The target is a bacterial phosphoribosylglycinamide formyltransferase.

Target sequence: MGHPIMFDAADPLLARLRQVCLALPDAAEKISHGRPNWYTTKVFAVYGGSVKGDHANPLLSRALLFLPDPEERAALEQDERFHVPAYYGPAGWLALPLDDGPDGGDPGPDWDEVAELVESSYRQTAGTRRVARLDDERGRARD

Starting minibinder sequence: SGLTEAQRQKMLRQLKAVVEQGKGVPDEELEDIMRDFLIQQLDDEADIRFFWRIFEVLLEARRQQ

The two are predicted to dock like this:
């Protein structure tokens, strides 16, 4: 029996994140555990997650889950916007809510930042050939 | 290729953490979570099968609680 769907297919944050993720070489989308995942060989981004230790808390229901650069992880963990998600946390993943937050009324997340986080996760999971293709597309040499 | 001893110990700690976070989750759902976790972390089918067997032991132990 499959996991219930845990997202709104018409969610504009999901639509925007999908565009960011699918712009990367060979990226594809699947549903896993009721949530959208983007992957090549391995998953590099997920939309929506559970708060570690408080699974009823909806804080991460509209969050980007991603694998941060190990050298940046400590700084991101100190930033109050980032959270450790259930199940993905043990592998080093973090979560960034993309919605307005509980008191929101703001223009949404910084999508340049989101794209950088997604790309960092992609670079750690997609393999050297795909990363080289990404670098070529962006006009950057990679050694 | 295979994992070093240090990599195996790290994977075991991560696997145990996933199982603990899944306390109260139905067995079928936790199995799906663990399958995805192991496939994401490991490239070698033999390593995946090795850690899956460890997971089965832990899952059986929790059923006895």
């Amino acid at each position: 029996m499959g996991h219930p769907i845990m997202f709104d297919a018409a969610d504009p944050l999901l639509a925007r994140l999908r565009q960011v993720c699918l712009a990367l070489p060979d990226a594809a989308e699947k549903i896993s555990h009721g949530r959208p995942n983007w992957y090549t060989t391995k998953v590099f981004a997920v939309y929506g997650g559970s708060v570690k230790g408080d699974h009823a808390n909806p804080l991460l229901s509209r969050a980007l889950l991603f694998l941060p650069d190990p050298e940046e992880r400590a700084a991101l963990e100190q930033d109050e916007r980032f959270h450790v998600p259930a199940y993905y946390g043990p592998a080093g993943w973090l979560a960034l809510p993309l919605d307005d937050g509980p008191d929101g009324g703001d223009p949404g997340p910084d999508w340049d930042e989101v794209a950088e986080l997604v790309e960092s996760s992609y670079r750690q999971t997609a393999g050297t050939r795909r990363v080289a293709r990404l670098d070529d597309e962006r006009g950057r040499a990679r050694d | 290729s295979g994992l070093t001893e240090a990599q195996r110990q790290k994977m075991l700690r991560q696997l145990k953490a996933v199982v603990e976070q899944g306390k109260g989750v139905p067995d079928e759902e936790l199995e799906d979570i663990m399958r995805d976790f192991l496939i994401q972390q490991l490239d070698d089918e033999a390593d995946i099968r090795f850690f899956w067997r460890i997971f089965e032991v832990l899952l059986e132990a929790r059923r006895q609680q």

All structures here, and all gains, losses and neutral effects, are computed rather than measured.

## Variant 1

Replacing the binder's aspartate 36 with histidine is predicted to make it far inferior in binding to the template, the best design so far and initially the starting sequence. Asp36, on the second helix, hydrogen-bonds to target Ser32 and His33 and rests against His33. With histidine, no reliable binding arrangement emerges, perhaps because a larger, mostly neutral ring cannot substitute for the carboxylate.

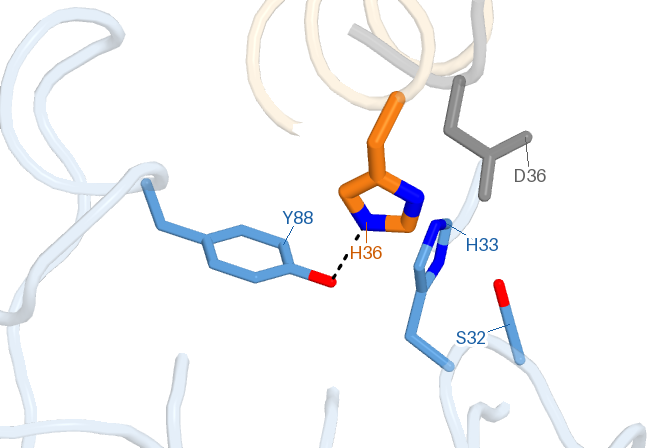
Aspartate 36 (gray) to histidine (orange), with target Ser32, His33 and Tyr88 in blue. In every panel, a dashed line is a polar contact in that particular model; the text goes by what most predictions agree on, which may be fewer bonds.

## Variant 2

The pair glutamate 28 to lysine and aspartate 43 to histidine is classed as strongly affinity-reducing in the prediction. In the template, Glu28 only grazes target Met1, whereas the loop residue Asp43 forms a salt bridge with target Lys42. The variant cannot be placed with confidence. Losing the salt bridge is a plausible cause, but neither replacement is tested alone.

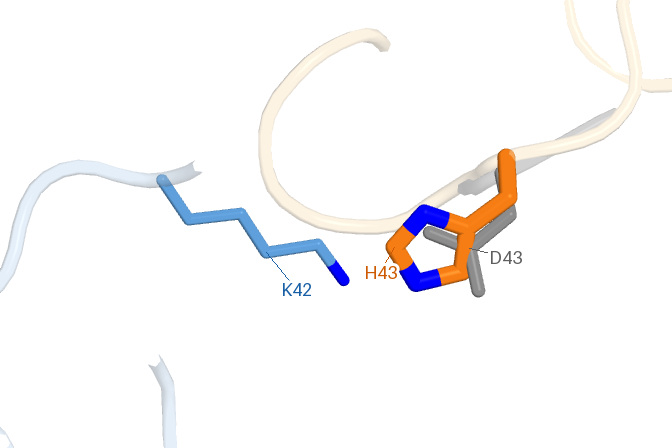
Aspartate 43 to histidine beside target Lys42, with the variant overlaid on the template's pose.

## Variant 3

Once aspartate 36 is changed to tyrosine, the binder is expected to grip the target far more loosely than the template does. Again there is no dependable model of the complex. The site beside target Ser32 and His33 seems to suit a compact hydrogen-bond acceptor better than an aromatic ring.

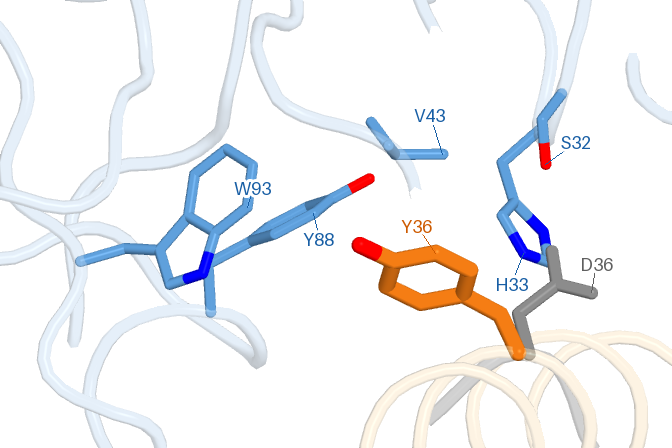
Aspartate 36 to tyrosine, overlaid on the template's pose near target Ser32, His33 and Tyr88.

## Variant 4

Changing glutamate 28 to aspartate essentially leaves predicted binding as it was, and the template is kept. The shorter side chain gives up a marginal contact with target Met1, and binder Glu29 stops leaning on target His3. Neither contact appears to matter much.

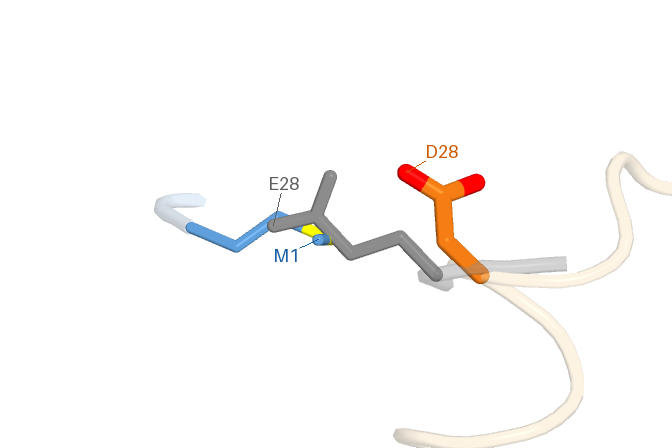
Glutamate 28 to aspartate, with target Met1.

## Variant 5

With glutamine 21 changed to glutamate, the interface is predicted to become much stronger. Gln21, on the binder's first helix, hydrogen-bonds with target Tyr87 and lies against Tyr87 and Pro90. Glu21 instead contacts target Lys52, Ala86 and Tyr87 and hydrogen-bonds to His55. Its negative charge probably complements Lys52, outweighing lost packing between binder Glu29 and target His3 and between binder Ile33 and target His33. This variant becomes the template.

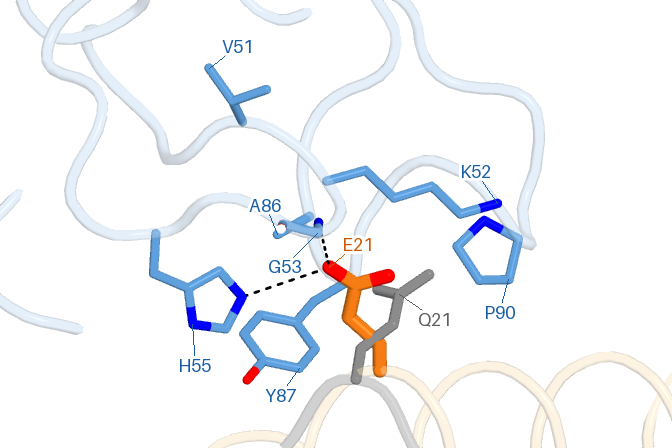
Glutamine 21 to glutamate among target Lys52, His55, Ala86, Tyr87 and Pro90.

## Variant 6

In predicted binding, replacing glutamine 14 with methionine makes the binder superior to the template. Gln14 touches target Pro90, while Met14 covers both Pro90 and Ala91. A flexible nonpolar side chain plausibly suits this small hydrophobic patch. Nearby, binder Glu21 trades target Ala86 for Pro90, and binder Phe37 loses contact with target Ala91. Met14 is carried forward.

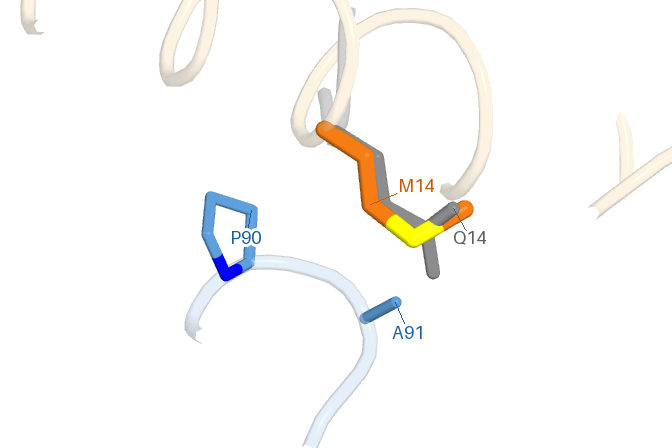
Glutamine 14 to methionine beside target Pro90 and Ala91.

## Variant 7

Aspartate 36 to serine falls into the affinity-reducing class in the calculation. Ser36 keeps the hydrogen bond and packing with target His33 but lacks the bond to Ser32. A small polar group apparently does part of aspartate's job, which would explain why the penalty is milder than with histidine or tyrosine.

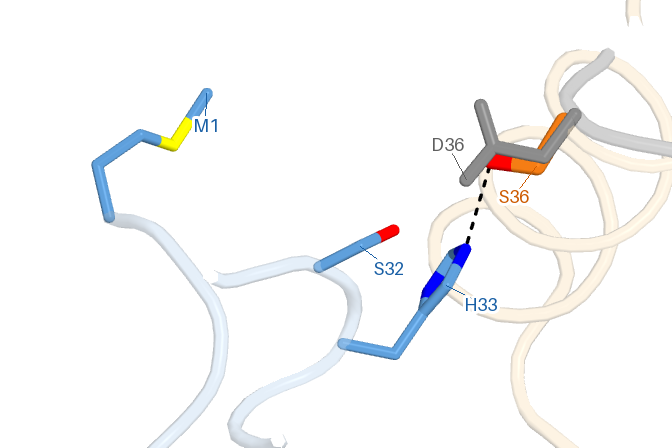
Aspartate 36 to serine, with target Met1, Ser32 and His33.

## Variant 8

After the replacements aspartate 36 to isoleucine and glutamine 40 to aspartate, the binder is predicted to hold the target much more loosely than the template does. The template's Asp36 bonds to target Ser32 and His33, while its Gln40 bonds to the backbone of target Val43 and, through its own backbone, to target Lys42. The variant yields no trustworthy complex, and either replacement or both could be responsible.

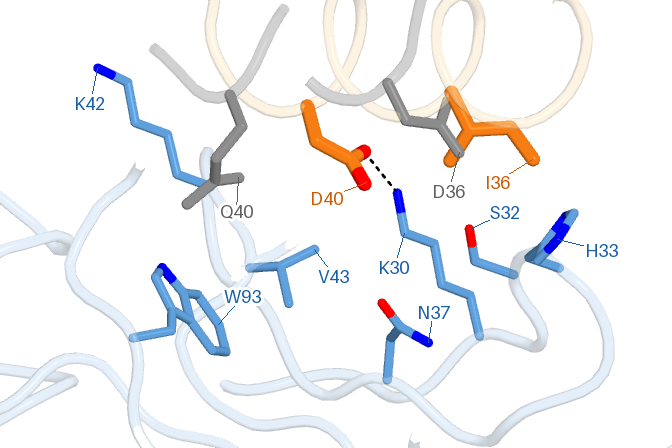
Aspartate 36 to isoleucine and glutamine 40 to aspartate, near target Ser32, His33, Lys42 and Val43.

## Variant 9

The net effect of methionine 14 to arginine with glutamine 40 to isoleucine is to reduce predicted binding sharply. Arg14 still covers target Pro90 and Ala91 and adds a hydrogen bond to the Pro90 backbone. Ile40 sits against target Val43, Tyr88 and Trp93 but makes neither of glutamine's hydrogen bonds. That loss may be costly, although the replacements are not separated and other contacts also shift, with binder Glu21 leaving target Lys52 and Pro90 for His55 and Ala86.

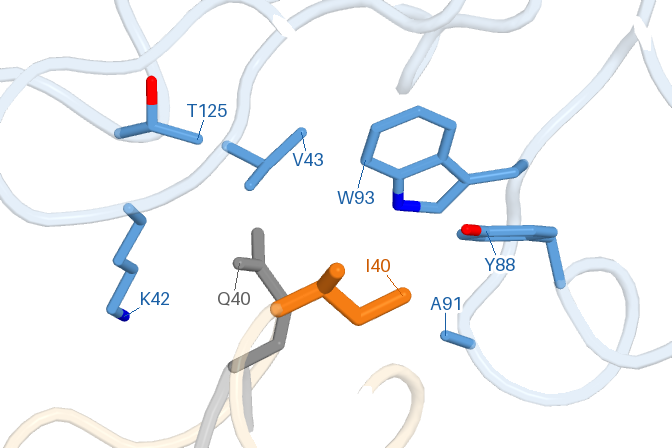
Glutamine 40 to isoleucine among target Lys42, Val43, Tyr88 and Trp93.

## Variant 10

Under the combination of lysine 16 to leucine and glutamine 41 to asparagine, the modelled interface becomes stronger. Position 16 has no stable target contact before or after, and Asn41 merely brushes target Lys42 as well as the Ala91 that Gln41 grazes. Binder Phe37 regains target Ala91, while binder Asp36 loses its packing against target His33. These small shifts do not clearly explain the gain or assign it to either replacement. Both enter the template.

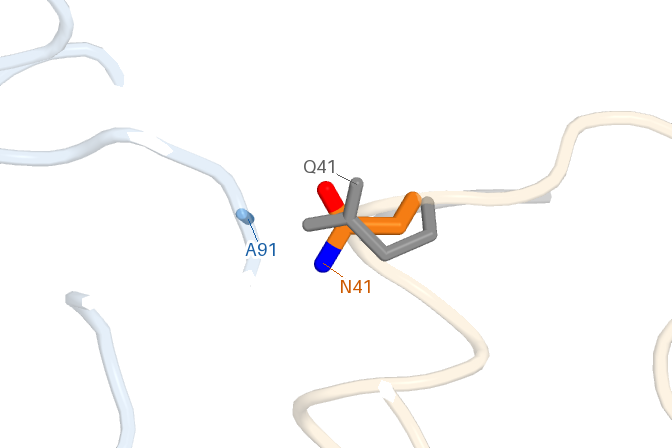
Glutamine 41 to asparagine, with target Ala91.

## Variant 11

Changing isoleucine 33 to alanine is expected to leave the binder inferior to the template in affinity. Both residues touch target Tyr87, but a methyl group presumably buries less of the aromatic ring. Binder Asp36 recovers its packing against target His33, apparently without making up the difference.

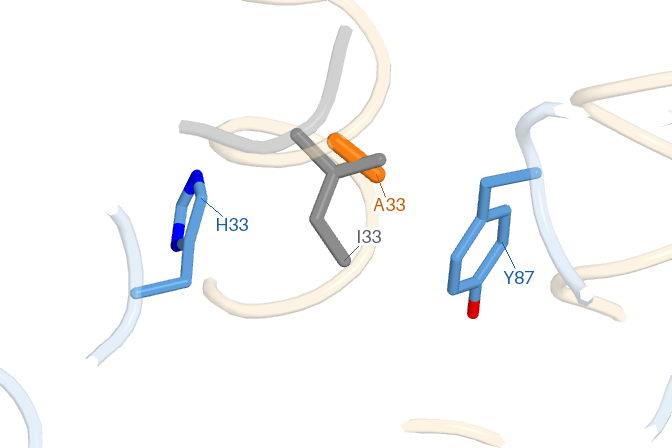
Isoleucine 33 to alanine, with target His33 and Tyr87.

## Variant 12

For glycine 22 to leucine together with aspartate 36 to tyrosine, the computed classification is strongly affinity-reducing. The template's Gly22 scarcely reaches target Tyr87, and its Asp36 hydrogen-bonds to target His33. The variant's placement is uncertain. Tyr36 alone is very damaging in variant 3, so it may suffice here, and the effect of Leu22 remains unknown.

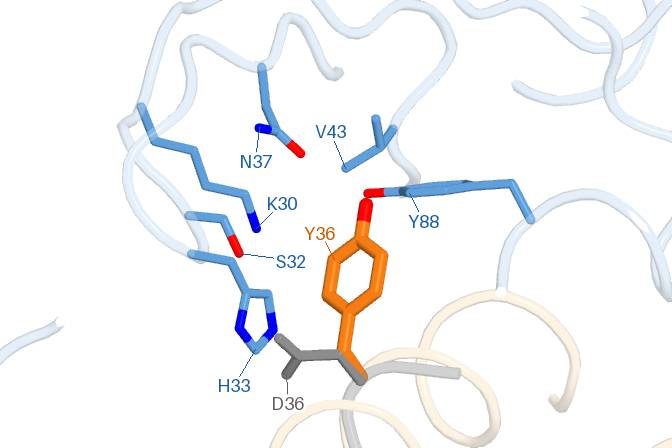
Aspartate 36 to tyrosine, superimposed on the template's pose near target Ser32, His33, Val43 and Tyr88.

## Variant 13

Once glutamate 21 is changed to valine, the predicted grip is far looser than the template's. Glu21 lies against target Lys52, Tyr87 and Pro90 and hydrogen-bonds to the Tyr87 backbone. The valine variant has no well-defined bound position. A short, branched hydrocarbon probably lacks both the reach and the polarity for this site.

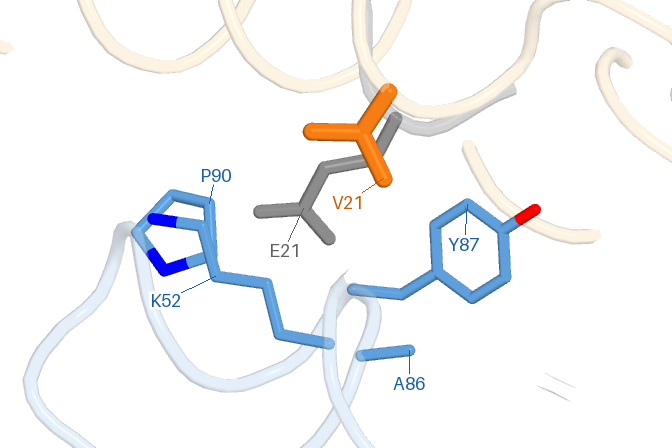
Glutamate 21 to valine, overlaid on the template's pose near target Lys52, Ala86, Tyr87 and Pro90.

## Variant 14

What glutamate 21 to methionine does is greatly reduce computed binding. Met21 reaches target Lys52, Tyr87 and Pro90, as glutamate does, and adds Ala86, but it has neither the charge nor the hydrogen bond. Filling the space therefore seems insufficient. Since neutral glutamine also fares much worse than glutamate, charge is the likeliest distinction.

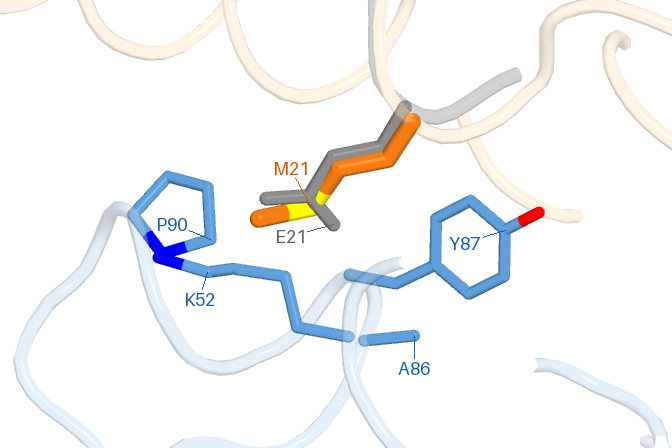
Glutamate 21 to methionine among target Lys52, Ala86, Tyr87 and Pro90.

## Variant 15

With isoleucine 39 changed to leucine, the predicted interface becomes neither appreciably stronger nor weaker, so the template stands. Leu39 only skims target Lys42, and the backbones of binder residues 39 and 42 both lose their hydrogen bonds to that lysine. These two bonds appear dispensable.

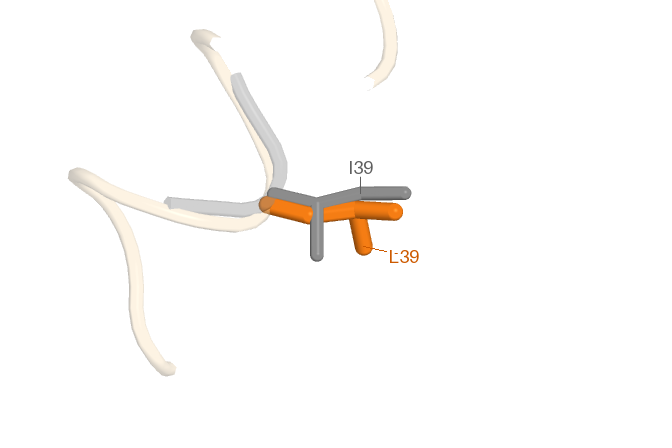
Isoleucine 39 to leucine, with no target residue near enough to be drawn.

## Variant 16

Replacing glutamine 40 with leucine makes the binder far inferior to the template in predicted binding. Like isoleucine in variant 9, Leu40 nestles against target Val43, Tyr88 and Trp93 but forfeits the hydrogen bonds to Lys42 and the Val43 backbone. Binder residues 39 and 42 also lose their backbone bonds to target Lys42. Variant 15 tolerates that second loss, which points to the bonds of Gln40 itself as the important ones.

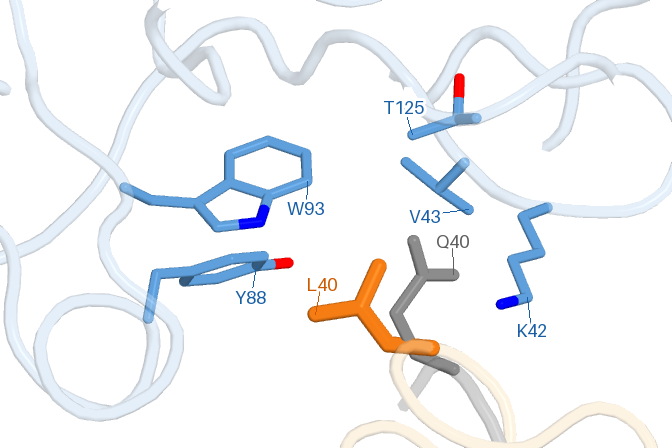
Glutamine 40 to leucine among target Lys42, Val43, Tyr88 and Trp93.

## The resulting design

The best design is variant 10, which carries Met14, Leu16, Glu21 and Asn41. It is predicted to bind far better than the starting sequence, and its interface is modelled with confidence.

Final sequence: SGLTEAQRQKMLRMLLAVVEEGKGVPDEELEDIMRDFLIQNLDDEADIRFFWRIFEVLLEARRQQ

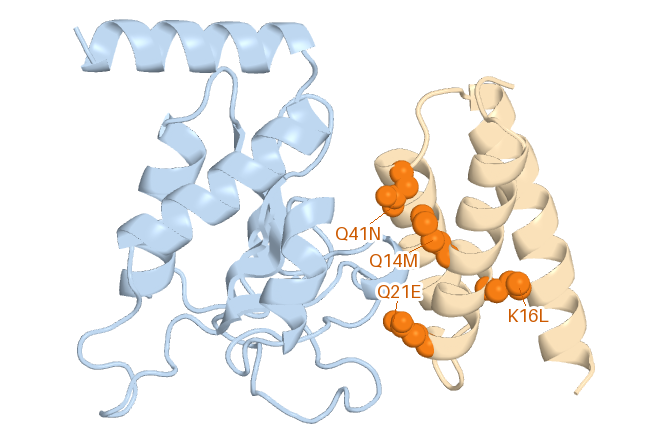
The final complex, with the target pale blue, the binder pale orange and side chains that differ from the start as orange spheres.

On the binder's first helix, the predictions favor glutamate at position 21, beside target Lys52 and Tyr87, and methionine at 14, over target Pro90 and Ala91. Binder Ala17, Val18 and Phe37 complete the nonpolar cover of that proline, although none is varied. On the second helix, they favor isoleucine over alanine at 33 against target Tyr87, aspartate at 36 for target His33, and glutamine at 40 for target Lys42 and Val43. Binder Asp43, with its salt bridge to target Lys42, and the Leu16 and Asn41 pair also seem worth keeping, though that evidence comes only from double replacements.

Conservative replacements at binder positions 28 and 39 make little computed difference. The predictions disfavor uncharged residues at 21, rings or, less severely, serine at 36, and branched hydrocarbons at 40. Where the binder meets this target through a key charge or hydrogen bond, extra nonpolar contact appears to be a poor substitute.